Fitting a nanobody to a MoaD/ThiS family protein

How can a binder cover a surface that is greasy in the middle and polar at the edges? This site, on a MoaD/ThiS family protein from a Deltaproteobacteria bacterium, presented W62, M64, F86 and L87 on strands, with H8 and Q84 nearby and K67 and K69 in a loop. Burying nonpolar groups is generally favorable, but polar groups that give up water need new partners.

Target sequence: MKVRVQFHGILADWMGRTRAEIELPEGGTFADLLSEIKNRFRSAMPPQLKNKDQETFNRALWAMRGKEKLSDPDARLSEGDEVQFFLSLAGG

Starting nanobody: QVQLVESGGGLVQAGGSLRLSCAASGSEGEILFAGWYRQAPGKQRELVAAIDIDGETNYADSVKGRFTLSRDNAKNTVYLQMNSLKPEDTAVYYCNVFIDGDYWGQGTQVTVSS

Backbone model:
Amino acid sequence: MKVRVQFHGILADWMGRTRAEIELPEGGTFADLLSEIKNRFRSAMPPQLKNKDQETFNRALWAMRGKEKLSDPDARLSEGDEVQFFLSLAGG
Amino acid sequence: QVQLVESGGGLVQAGGSLRLSCAASGSEGEILFAGWYRQAPGKQRELVAAIDIDGETNYADSVKGRFTLSRDNAKNTVYLQMNSLKPEDTAVYYCNVFIDGDYWGQGTQVTVSS
Repeated sequence: MKVRVQFHGILADWMGRTRAEIELPEGGTFADLLSEIKNRFRSAMPPQLKNKDQETFNRALWAMRGKEKLSDPDARLSEGDEVQFFLSLAGG
Repeated sequence: QVQLVESGGGLVQAGGSLRLSCAASGSEGEILFAGWYRQAPGKQRELVAAIDIDGETNYADSVKGRFTLSRDNAKNTVYLQMNSLKPEDTAVYYCNVFIDGDYWGQGTQVTVSS
């Protein structure tokens, strides 16, 4: 399934783009999305994020689907979902 | 068309206080996320304070306990109260807000003299 992501604020500059499409398995979760973003964009990230473990990376971001804040790693995503990412200072 | 108006910067002595404002005009939408960034000469822009739709705030360790981010939804405005200012707080401060898209202010200079 395909999920669209948008990077806001300084994240857009770091990622070198404002949006991307991410392919996930059917039944993919928010944790799966975060893992795919970290792996795909690792080389573009600043040192503060580049070599962090997955848990630390996840805490560096806030995510929204529409007006819903996504924080549960087990939250299920659907085909065509759009998720906005913002830099968080938690754990950072 | 959304426009951000930043104000409140200036020159202040160490230990002093400033309050930055960032007012969003031209939009009927709610601020869903906002942050204040700063950039000192020759350094990368860094996020110093952020607030989400739930009103949860987070701060960089270097400003924690001294800076307070708040918002007034009726005025579509975010504020950064900066207390106990230090010379290392000297930078251009930028507000960044998300409403229906991502918007940046033009920046306001804060200079803290020793």

Residues are numbered sequentially along each chain, without an antibody numbering scheme. All structures and binding outcomes here were computational estimates, and none was measured. Each design was built on and compared with the incumbent, the best design so far. Edits always refer to the binder.

L32M/I53V: predicted binding held steady against the starting design. In CDR1, M32 kept the leucine's contact with target M64 and also reached K67. In CDR2, V53 lay against M64 as isoleucine had. These modest nonpolar swaps were not kept.

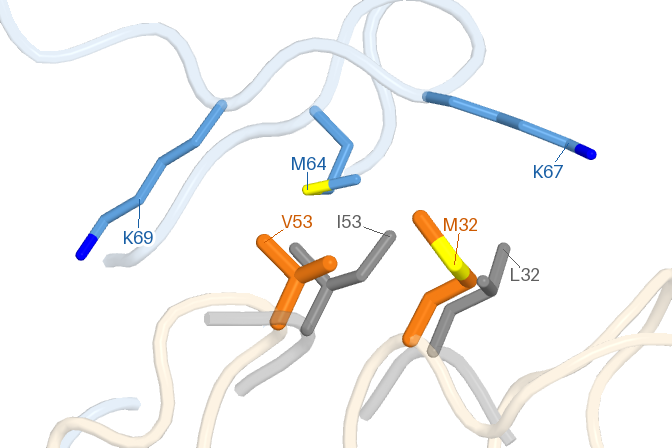
L32M/I53V near target M64, K67 and K69, with old side chains gray, new ones orange and target residues blue. These views use one predicted model apiece and draw its polar contacts as dashes; only those that persist from model to model count as bonds in the text.

Following L32F, the modelled complex showed essentially unchanged binding. The ring touched target M64 and K67, but the added contact again brought no advantage, and leucine stayed.

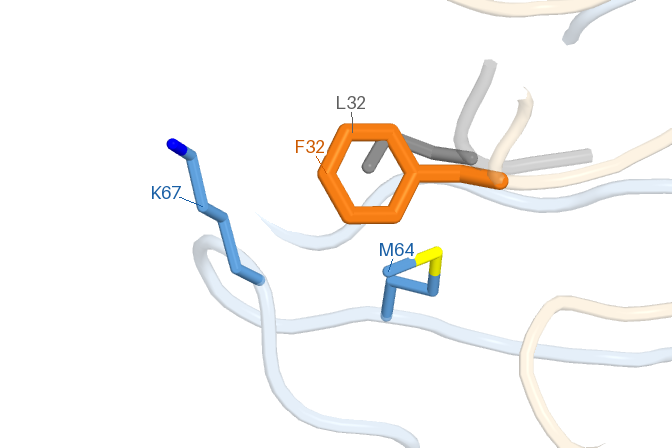
L32F beside target M64 and K67.

When L32Q was introduced, predicted binding was left about the same. Glutamine still rested on target M64. Position 32 thus seemed permissive, accepting a polar amide as readily as a ring.

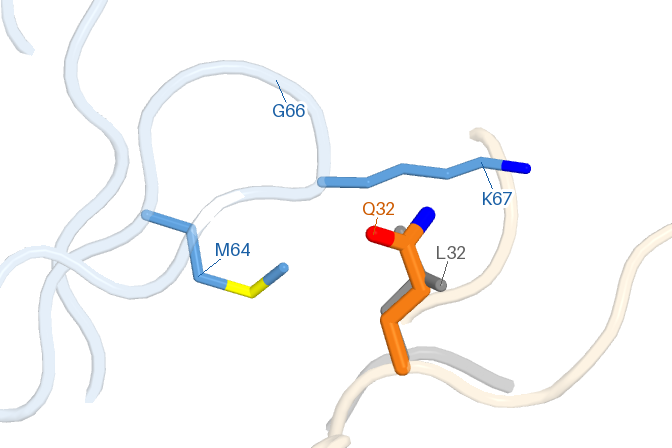
L32Q beside target M64, G66 and K67.

According to the model, E28T/D102E increased binding, and this design became the incumbent. Position 28 in CDR1 had no lasting target contact before or after. In CDR3, E102 lay against target H8 and hydrogen-bonded to the G9 backbone, just as aspartate had. Binder Y37 gained contact with G9, while L32 left M64. These shifts did not clearly explain the gain, and neither edit could be credited alone.

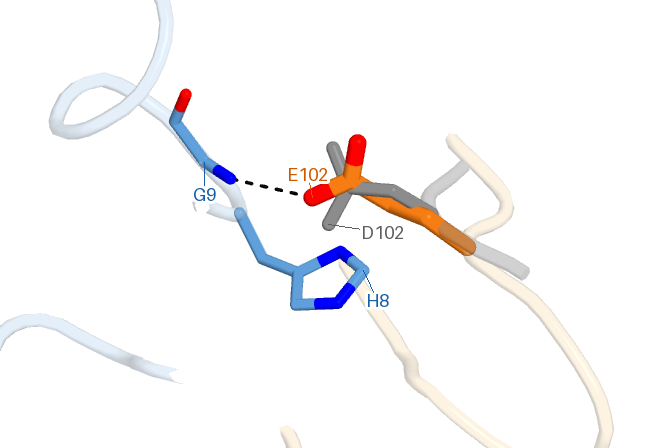
D102E with target H8 and G9.

Y59M/E102Q: predicted binding deteriorated sharply. No reliable bound structure emerged, so new contacts could not be read. Y59 in CDR2 had only grazed target L89, whereas E102 had engaged H8 and G9. Losing the carboxylate, a strong hydrogen-bond acceptor, was a plausible cause, but Y59M may have contributed.

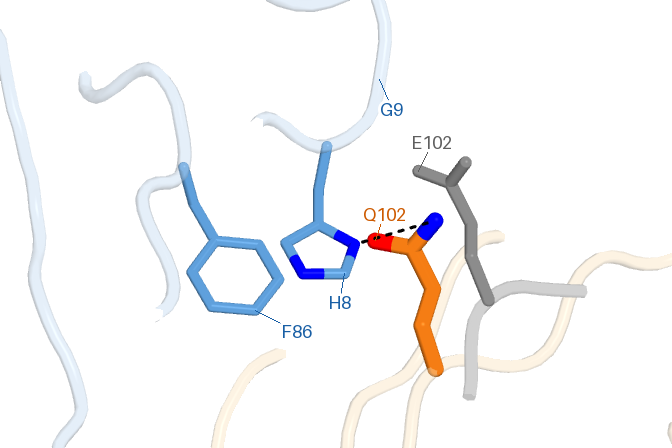
E102Q with target H8, G9 and F86.

Following F98Y, the complex showed little change in predicted binding. Either ring at this CDR3 position met target H8, Q84 and F86. The hydroxyl found no new partner, and phenylalanine was retained.

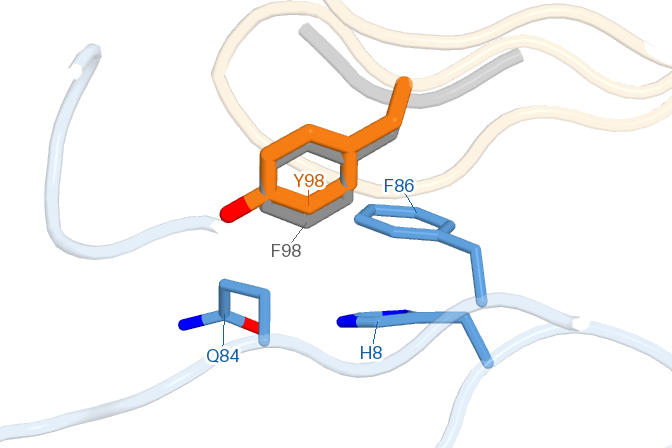
F98Y with target H8, Q84 and F86.

When F33Y was introduced, predicted binding improved. This CDR1 ring still sat against target W62 and F86, and the tyrosine added a hydrogen bond to the L87 backbone. Binder L32 also regained M64. The hydroxyl probably helped by satisfying a polar group beside the nonpolar patch, and Y33 joined the incumbent.

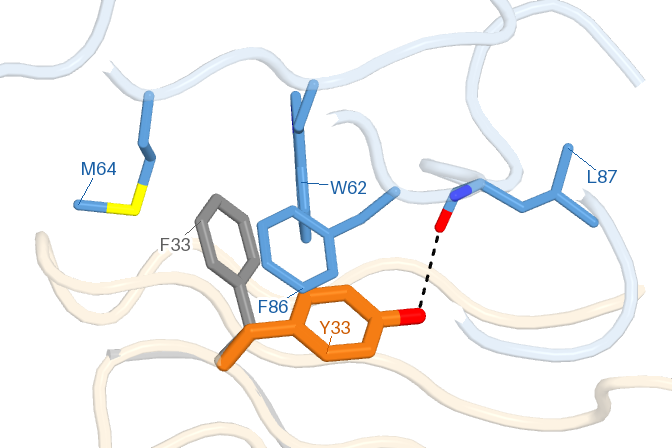
F33Y among target W62, M64, F86 and L87.

According to the model, I53L left binding largely unaffected. Leucine touched target M64 and K69, where isoleucine had touched M64 and K67. Binder F98 picked up M64 and L32 lost K67. This apparently even exchange was not carried forward.

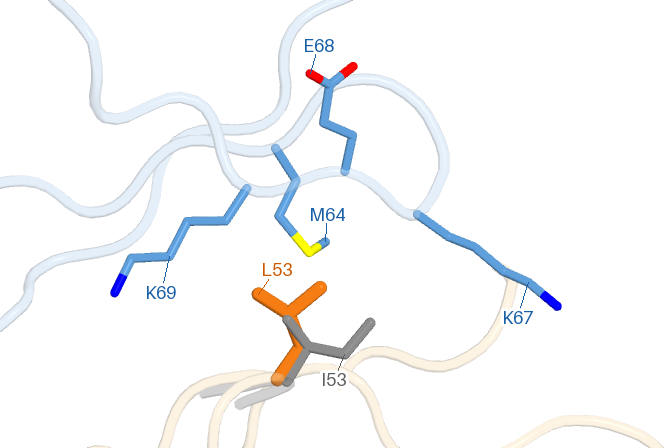
I53L near target M64, K67, E68 and K69.

D52F: predicted binding improved greatly, giving a new incumbent. The CDR2 aspartate had touched target W62 and formed a salt bridge with K69. Phenylalanine spread across W62, A63, M64, K69 and F86. Binder D54 now made a salt bridge with K69, and E56 hydrogen-bonded to W62. The likely lesson was that position 52 was better used to cover nonpolar surface, since neighbors could pair with the lysine. The gain came even though I53 left M64 and Y33 lost its bond to L87.

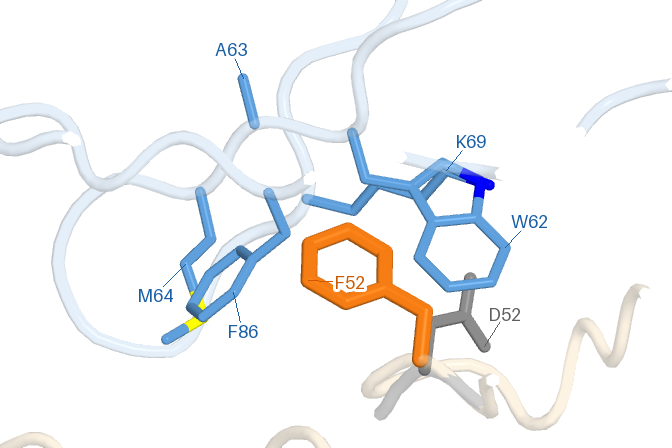
D52F against target W62, A63, M64, K69 and F86.

Following Y33V/F52I, the modelled complex bound about as well as the incumbent. V33 kept both target W62 and F86. I52 held W62, M64 and K69 but missed A63 and F86, while binder I53 moved onto M64. The pair was not adopted, but it suggested that branched nonpolar side chains could stand in for these rings, at least together.

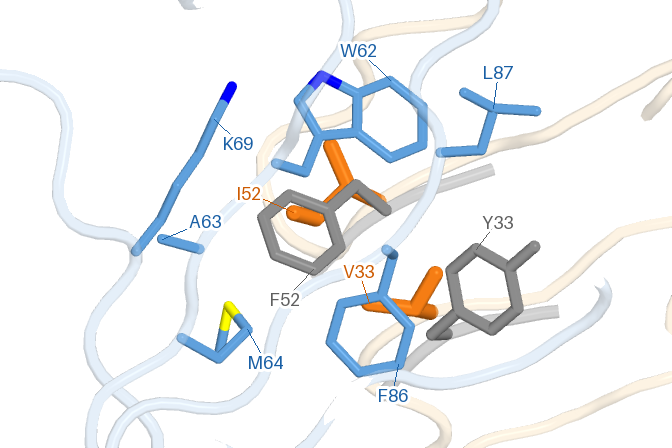
Y33V/F52I with target W62, A63, M64, K69, F86 and L87.

When Y33M was introduced, predicted binding was severely weakened. Methionine touched target F86 but lost W62. Phenylalanine, tyrosine and valine had all reached both rings, so shape seemed to matter here beyond simple hydrophobicity.

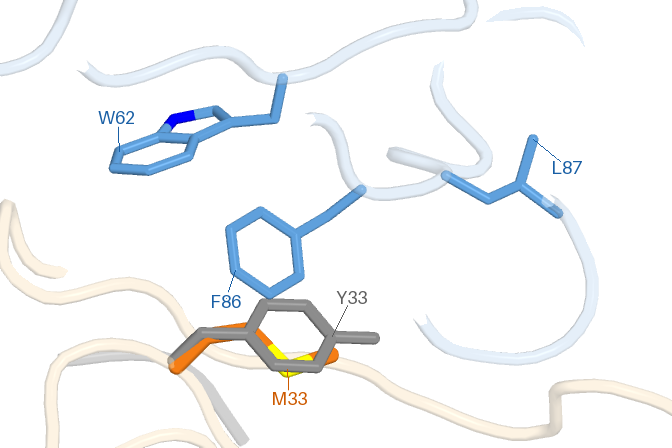
Y33M near target W62, F86 and L87.

According to the model, Y33K/F98Q greatly decreased binding, leaving no trustworthy bound structure. Y33 had covered target W62 and F86, and F98 had covered H8, M64, Q84 and F86. A charge and an amide were probably poor substitutes on this largely nonpolar surface, though their effects could not be separated.

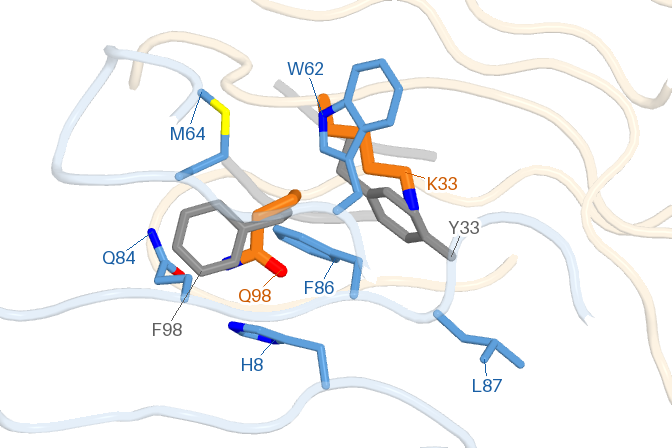
Y33K/F98Q with target H8, W62, M64, Q84, F86 and L87.

F52A/F98Y: predicted binding deteriorated. Alanine retained only target W62 and K69, and Y98 lacked the phenylalanine's contact with M64. A new salt bridge from binder E30 to K67 and the restored bond from Y33 to L87 did not compensate. Lost bulk at 52 was the likelier cause, since F98Y had been neutral, although in an earlier incumbent.

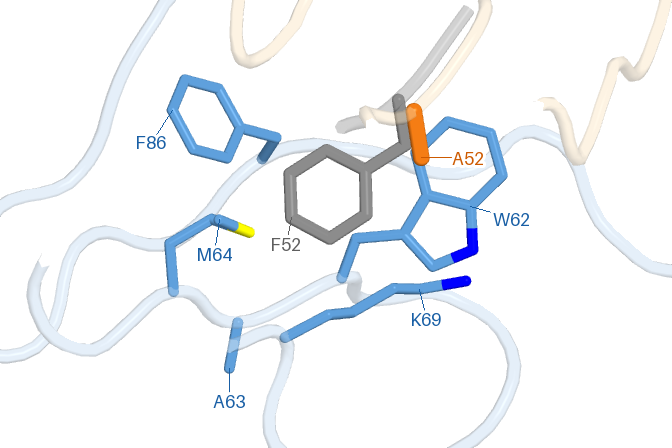
F52A with target W62, A63, M64, K69 and F86.

Following N58Y/Y59Q, the complex showed badly impaired binding in the model. In CDR2, N58 had hydrogen-bonded to the target S88 backbone and touched L89. Tyrosine contacted W62, S88, L89 and A90 but lacked that bond, and Q59 made no steady contact. In the binder framework, Y37 lost G9 and its hydrogen bond to the I10 backbone, and L47 lost L89. The larger ring may have displaced the binder, although both poor designs that altered Y59 left that residue under suspicion too.

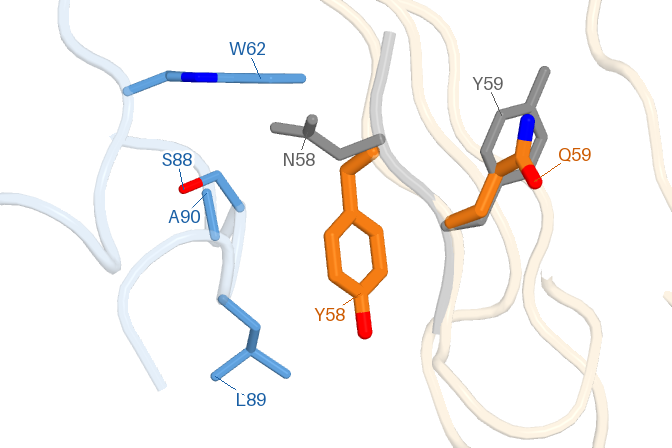
N58Y/Y59Q near target W62, S88, L89 and A90.

When Y33M/E102D was introduced, predicted binding fell steeply. M33 again missed target W62, and D102 kept H8 without the bond to G9. Binder A50 lost W62 and F52 lost A63 and M64, while N58 gained hydrogen bonds to S88 and L89. Y33M alone had caused a large drop, so this said little about aspartate.

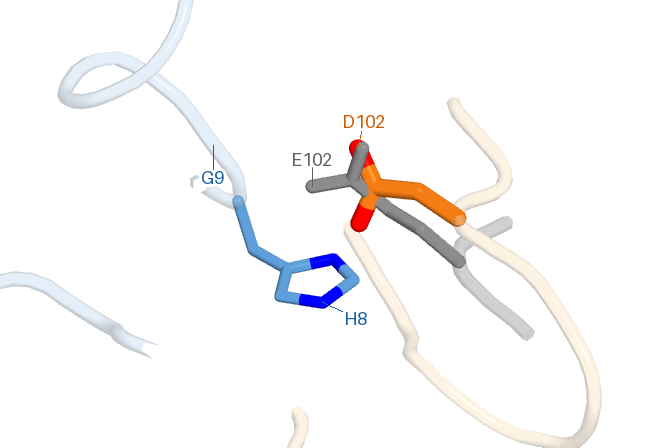
E102D with target H8 and G9.

According to the model, L32D/F52D decreased binding. Both aspartates formed salt bridges, D32 with target K67 and D52 with K69, but position 52 gave up A63, M64 and F86. Binder E56 also lost its bond to W62. Consistent with the earlier D52F result, charge pairing did not appear to repay the lost nonpolar coverage.

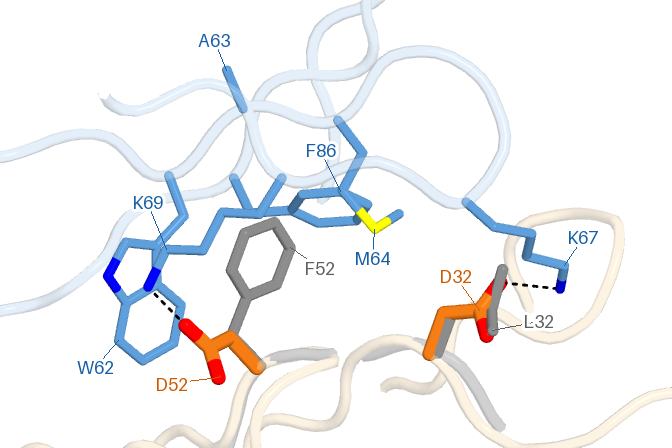
L32D/F52D with target W62, A63, M64, K67, K69 and F86.

The best design overall therefore carried E28T/F33Y/D52F/D102E. It had a confidently modelled interface and was predicted to bind far better than the start.

Final nanobody: QVQLVESGGGLVQAGGSLRLSCAASGSTGEILYAGWYRQAPGKQRELVAAIFIDGETNYADSVKGRFTLSRDNAKNTVYLQMNSLKPEDTAVYYCNVFIDGEYWGQGTQVTVSS

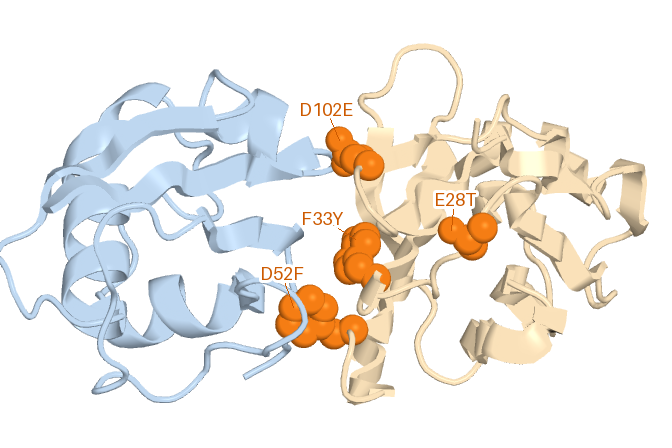
The final complex, with the target pale blue, the binder pale orange and side chains that differ from the start as orange spheres.

The predictions favored a binder that covered target W62, M64 and F86 with well-fitted nonpolar side chains. That meant phenylalanine at binder position 52 and tyrosine at 33, with isoleucine and valine acceptable as a pair, and an aromatic ring at 98. Around this core, the best model placed acidic D54 and E56 against target K69, N58 against the S88 backbone, and E102 against H8 and G9. Framework Y37, L47 and W104 completed the interface but were never varied. Positions 32 and 53 tolerated several substitutions without gain.

The predictions argued against methionine at 33 and small or acidic residues at 52. Less certainly, because the edits came in pairs, they disfavored lysine at 33, glutamine at 98 or 102, a bulky ring at 58, and replacement of Y59.